An arginine on a loop of the target, a nucleoside diphosphate kinase regulator from Hyphomicrobiales, meets several parts of an 85-residue helical minibinder at once. Every gain, loss or lack of change described here is a computed estimate rather than a measurement, as is every structure.

Target: MNATTQSRSRNTILVSDADHDRLSGLARAFLERTPEMAEDLLAEMDRARIAAEAAMPADVVRMGTTVTLHDGEGSIQRVTLVYPAEADIAEKRISVLTPLGTALIGARAGRTVSWRSRDGRVLSATIHAVEQSASRRAP

Starting binder: SDEEKALKFLKETDKKVNYFDDIKILFDFIEMLEKFIKILRKKKSKKFKKEFLKKLREVLKKIFPDDPEAAEKLYEKVKRKIFSQ

Structure prediction before any mutation:
């Protein structure tokens, strides 16, 4: 249920009810360890529109989604969005509790996402393609 | 030598740690690290492997300053690969 925000054009993200519950709980659990990242993820969850699992569009980034990203300099990268315990940079598995991961969750293919680097620059990439995990594709 | 190149790689990476929020830079580093793992795995010098891993661990802490578990996870993966058969 979306109570009254005017700003669908303000990059509103869409998450399933189960992902919203789990991601909110994850962010709260990390408030002491990594407060800036945890607060960023909580803010995204507070603004998120929530849909039932069966109603989630196939082109929205979810937990477990593999995302093909194009940056403004011609780089193409494929990353898989995961929970922190499943992170594995060598396998391009990126935690949702990172600036890039928080920027990706709930975004639709075609969207340009941005995140801030530690040196103060704003980095961006366009979501070129979304590939859902096998558990979320029809067999 | 391959040893000198590997240490130079870590030294140059250390100079760039603040840029690693750029995923291209991060994944270029991972690709190069995998190449050095293959080279170093074939070396018999445990002393050099340990030296490389010690320096790598320091660099990884700088790349992941807010996520020490990610730094340690990558370090342990590299350690296992370098000492594999």
């Amino acid at each position: 249920m979306n109570a009254t925000t005017q700003s669908r054009s303000r990059n509103t993200i869409l998450v399933s009810d189960a992902d919203h519950d789990r991601l909110s709980g994850l962010a709260r659990a990390f408030l002491e360890r990594t407060p800036e990242m945890a607060e960023d993820l909580l803010a995204e969850m507070d603004r998120a529109r929530i849909a039932a699992e069966a109603a989630m569009p196939a082109d929205v980034v979810r937990m477990g989604t593999t995302v093909t990203l194009h940056d403004g300099e011609g780089s193409i990268q494929r990353v898989t969005l995961v929970y922190p315990a499943e992170a594995d940079i060598a396998e391009k598995r990126i935690s949702v509790l990172t600036p890039l991961g928080t920027a990706l969750i709930g975004a639709r293919a075609g969207r340009t996402v941005s995140w801030r680097s530690r040196d103060g620059r704003v980095l961006s990439a366009t979501i070129h393609a979304v590939e859902q995990s096998a558990s979320r594709r029809a067999p | 030598s391959d040893e000198e190149k590997a240490l130079k790689f870590l030294k140059e990476t250390d100079k760039k740690v603040n840029y690693f929020d750029d995923i291209k830079i991060l994944f270029d580093f991972i690709e190069m690290l995998e190449k050095f793992i293959k080279i170093l795995r074939k070396k018999k010098s445990k002393k050099f492997k340990k030296e490389f891993l010690k320096k790598l661990r320091e660099v990884l802490k700088k790349i992941f300053p807010d996520d020490p578990e990610a730094a340690e996870k990558l370090y342990e993966k590299v350690k296992r690969k370098i000492f594999s058969q």

That arginine is target R118. Each mutant is made from, and compared with, the reference, meaning the best design so far.

## V17K

What does lysine do in place of valine in the binder's first helix?

Prediction: Computed binding is weaker. Either residue only grazes target R118, so the contacts explain little, though a positive charge near arginine may be unfavorable.

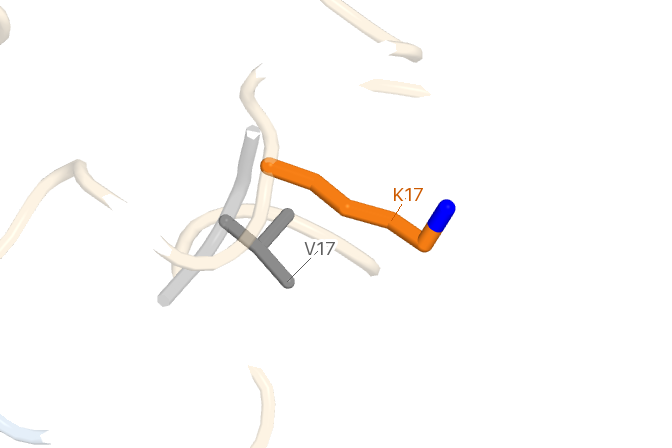
V17K, with the old side chain gray and the new orange; target residues, blue in close-ups, are too distant to appear. These views use one predicted model apiece and draw its polar contacts as dashes; the description keeps to bonds found in a majority of the models.

## V17E

And if the same valine becomes glutamate?

Prediction: The mutant ranks lower. E17 makes no lasting target contact, although binder D66 gains a salt bridge to target R118 and binder K73 meets target D88. Since both charges fare worse, valine may help support the binder's own fold.

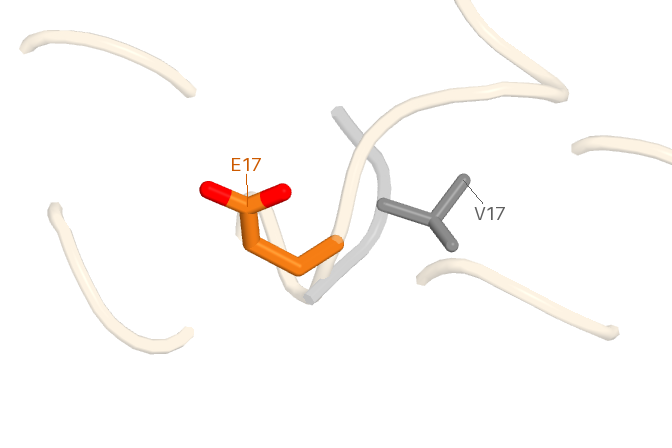
V17E, with no target residue near enough to draw.

## D21S

How does serine compare with aspartate in the loop before binder helix 2?

Prediction: Expected affinity falls. Serine preserves the hydrogen bonds to target W115 and the R118 backbone, along with the packing against S117. The salt bridge to R118 disappears, suggesting that the negative charge itself matters.

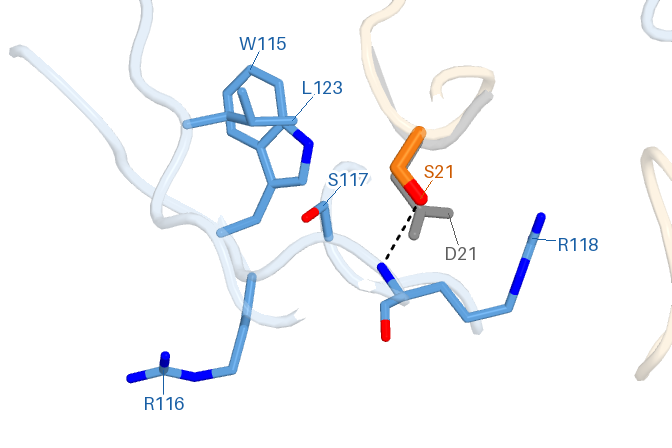
D21S beside target W115, S117 and R118.

## D66N

What happens when aspartate becomes asparagine in the loop after binder helix 3?

Prediction: Modelled binding is stronger, and D66N enters the reference. Aspartate only brushes target T34, whereas asparagine rests against it, perhaps because a neutral amide sheds water more easily. Elsewhere, binder Y19 gains contact with target D119, while binder P65 loses its packing against target R118.

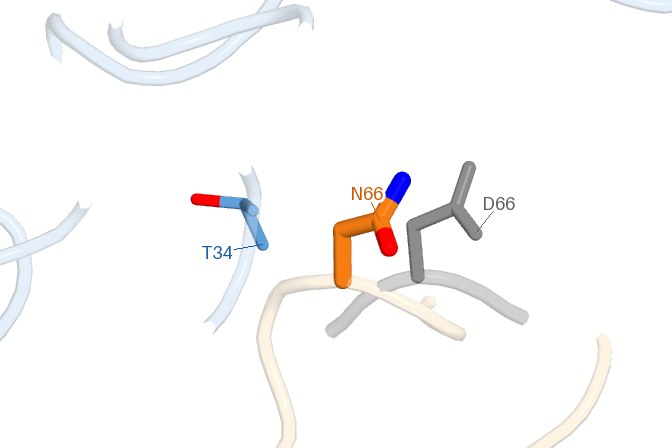
D66N beside target T34.

## F27L

What follows from exchanging phenylalanine for leucine in binder helix 2?

Prediction: This mutant ranks lower. Leucine still touches target Q77, V79, K92 and I94, and adds a backbone hydrogen bond to Q77, but the binder shifts. Its D21 leaves target W115 and S117 for new contacts with R118 and D119, and its Y19 moves from target D119 to R121. The larger aromatic ring may hold the interface in register.

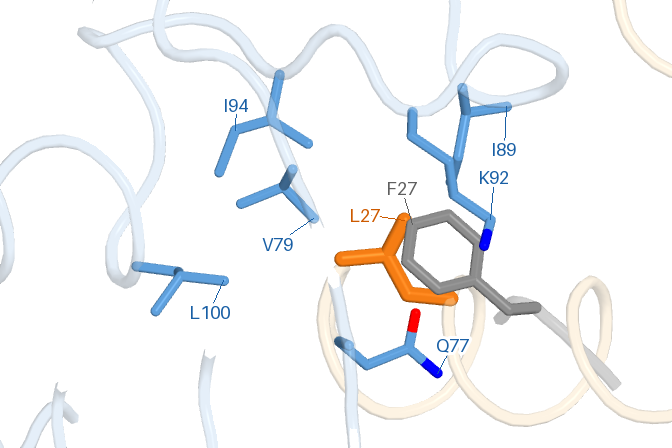
F27L among target Q77, V79, K92 and I94.

## E69K

Does reversing a charge in binder helix 4 matter here?

Prediction: The ranking is about the same, and E69 stays. In the reference, glutamate merely skims target P84 and A85, so there may be little to lose. Lysine finds no steady partner, while binder D22 gains contact with target L123.

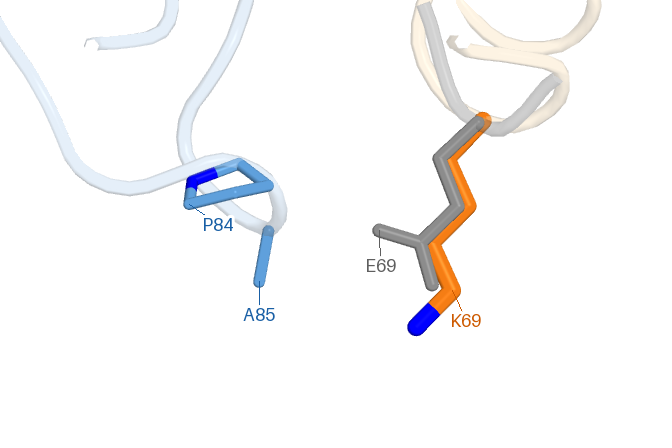
E69K near target P84 and A85.

## K77R

How does arginine fare in place of this lysine in binder helix 4?

Prediction: Computed affinity is essentially unchanged, so lysine remains. Both cations form salt bridges with target D88 and E91. Arginine also leans on target A90, without evident benefit.

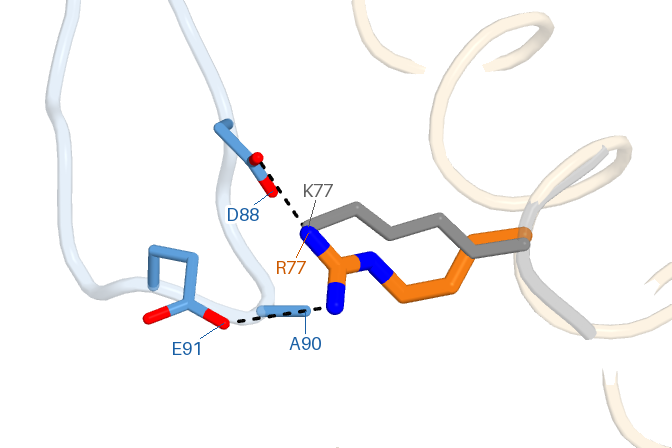
K77R with target D88, A90 and E91.

## K73R

What about the same exchange one helical turn earlier?

Prediction: It ranks about level and is not kept. Lysine hydrogen-bonds to the backbone of target A85 and A87 and lies against A87 and D88. Arginine bonds to the backbone of P84 and A87 and lies against A85, while binder F27 gains contact with target I89. The arrangements seem comparable.

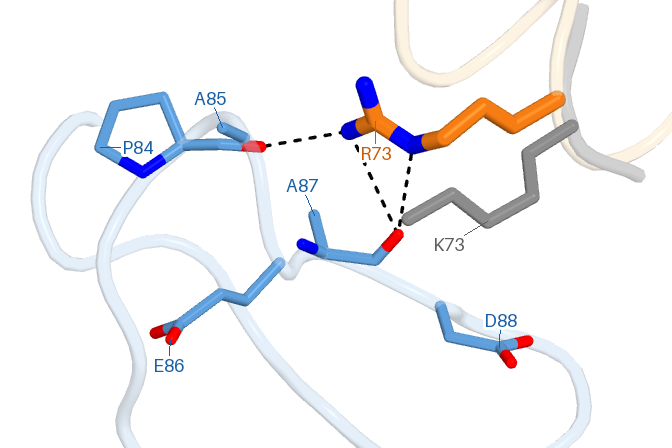
K73R along target residues P84 to D88.

## L26D

What if a leucine in binder helix 2 becomes aspartate?

Prediction: Expected affinity falls sharply. Leucine sits against target I89, but with aspartate the binder cannot be placed reliably at all. The likely cause is the cost of burying a charge against a nonpolar side chain.

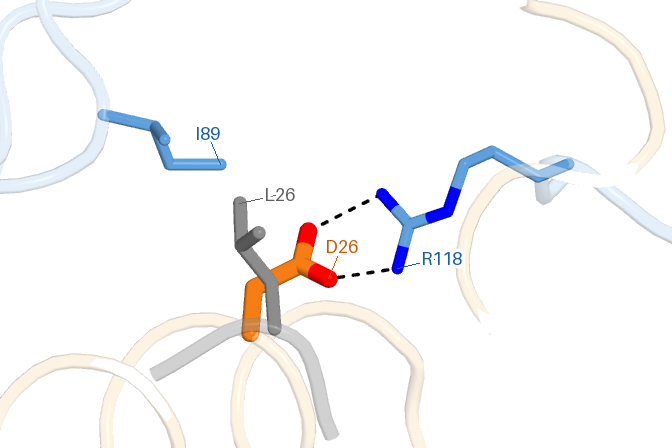
L26D with target I89 and R118.

## K77Q

What does neutral glutamine do at binder position 77?

Prediction: Modelled binding holds roughly steady, and the reference keeps lysine. The salt bridges to target D88 and E91 give way to a hydrogen bond with D88. Taken with K77R, this suggests that a hydrogen-bond donor is enough.

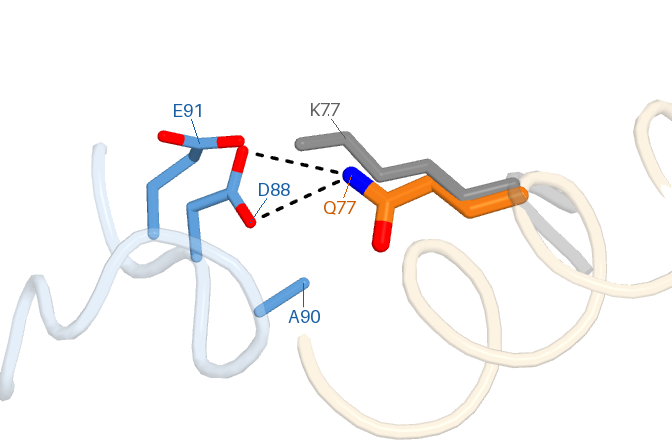
K77Q with target D88, A90 and E91.

## I23P

How does proline compare with isoleucine at the start of binder helix 2?

Prediction: Computed affinity rises, and I23P joins D66N in the reference. Isoleucine contacts target Q77 and L100, while proline nestles against L100 and W115. Binder D22 also picks up target L123. Proline is often comfortable at a helix's beginning and stacks well against aromatic rings, either of which could help.

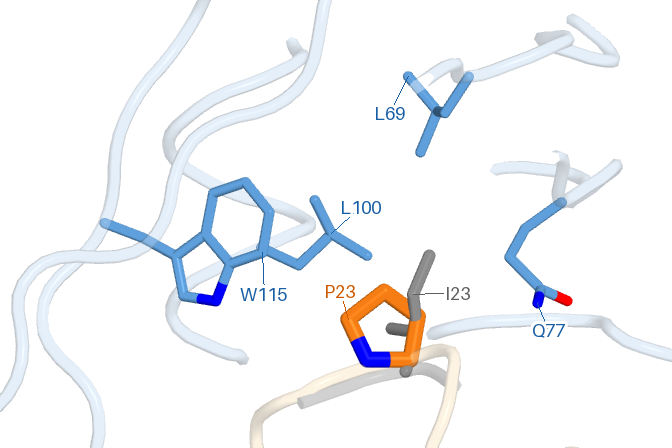
I23P among target L69, Q77, L100 and W115.

## N18P

What does proline do in place of asparagine late in binder helix 1?

Prediction: The rank hardly moves, and N18 stays. Asparagine rests against target R118, whereas proline only brushes S117, R118 and D119. That packing appears dispensable.

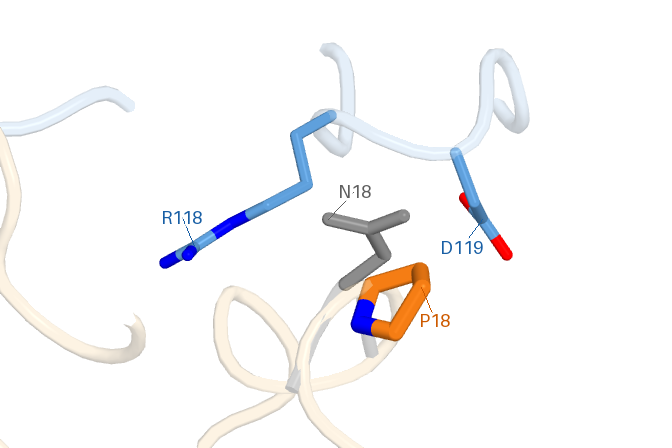
N18P near target R118 and D119.

## Y19L

What changes when the binder's neighboring tyrosine becomes leucine?

Prediction: Expected binding is similar, so the mutation is dropped. Both side chains touch target D119, and binder N18 now does too. The ring and hydroxyl seem unnecessary for this contact.

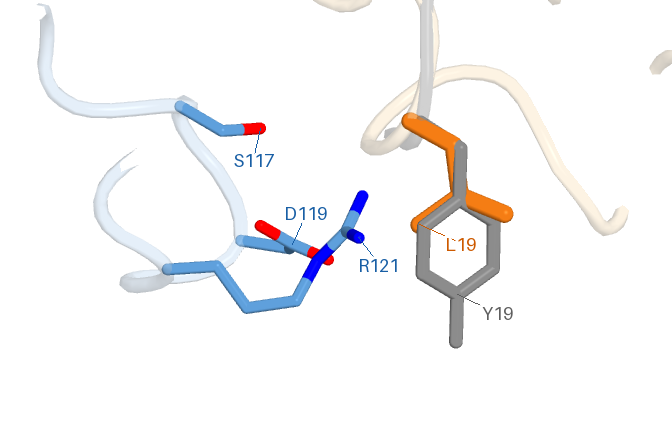
Y19L near target S117, D119 and R121.

## P23G

And if the proline opening binder helix 2 becomes glycine?

Prediction: The mutant ranks far lower. Where proline fits against target L100 and W115, glycine yields no dependable bound arrangement. Isoleucine and proline both offer nonpolar bulk, so losing the side chain is a plausible cause, perhaps compounded by a more flexible backbone.

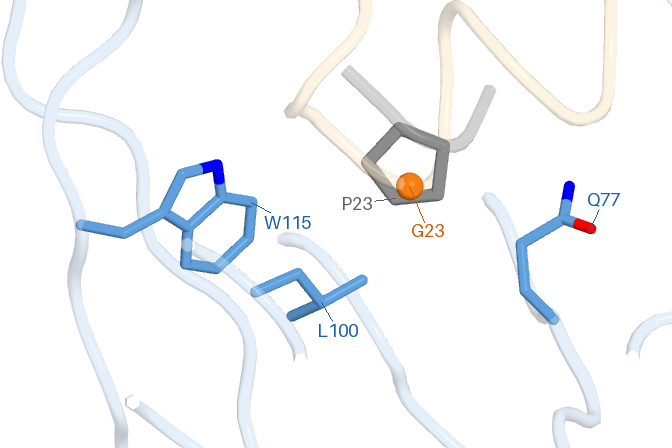
P23G with target Q77, L100 and W115.

## D67E

What comes of lengthening an acidic side chain in the loop after binder helix 3?

Prediction: It ranks higher, and D67E is carried forward. Aspartate lightly touches target A87 and S95, and glutamate adds only a glancing contact with T98. Binder K73 meanwhile loses its packing against target A87. These changes do not explain the gain.

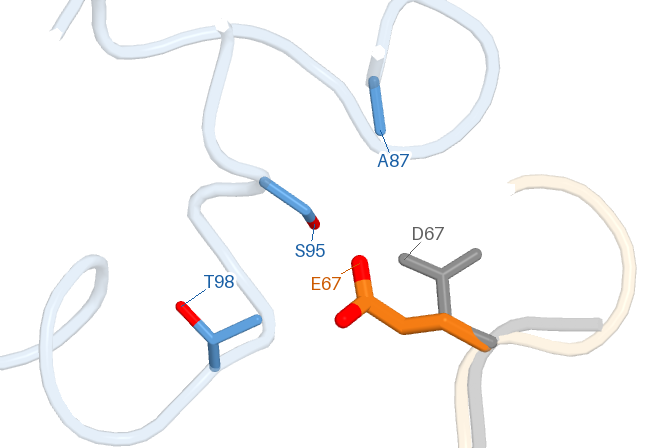
D67E near target A87, S95 and T98.

## K24S

How does shortening a lysine to serine in binder helix 2 turn out?

Prediction: Modelled affinity stays about level, and K24 remains. Packing against target S75 fades to faint contact with S75 and Q77. Binder V17 gains a backbone hydrogen bond to target R118, which may compensate.

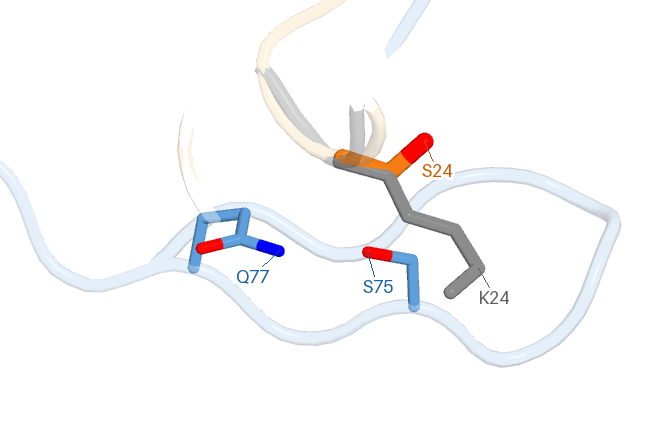
K24S beside target S75 and Q77.

## What the target favors

The best design combines D66N, I23P and D67E, and ranks far higher than the start, with a confidently predicted interface.

Final binder: SDEEKALKFLKETDKKVNYFDDPKILFDFIEMLEKFIKILRKKKSKKFKKEFLKKLREVLKKIFPNEPEAAEKLYEKVKRKIFSQ

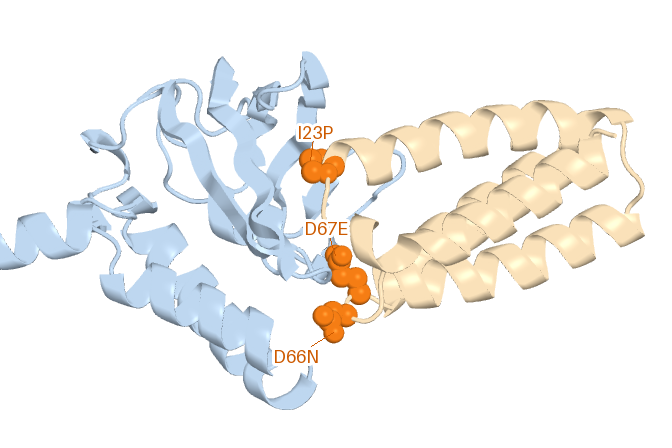
The final complex, with the target pale blue, the binder pale orange, and the I23P, D66N and D67E side chains as orange spheres.

The predictions favor a nonpolar face on binder helix 2: proline at 23 against target L100 and W115, leucine at 26 against target I89, and phenylalanine at 27 against target Q77, V79 and K92. Binder I30 and F64 also cover target I89, though neither is tested.

Around that face, they favor aspartate at binder position 21 to pair with target R118, which also hydrogen-bonds to the backbone of binder K62 and I63. In the following binder loop, they prefer neutral asparagine at 66, beside target T34, and glutamate at 67. Binder positions 73 and 77 accept the alternative hydrogen-bond donors tried, and 18, 19, 24 and 69 each tolerate their tested replacement.

The binder changes to avoid, by these predictions, are a charge at 17, loss of the acid at 21, leucine in place of the ring at 27 and, above all, aspartate at 26 or glycine at 23.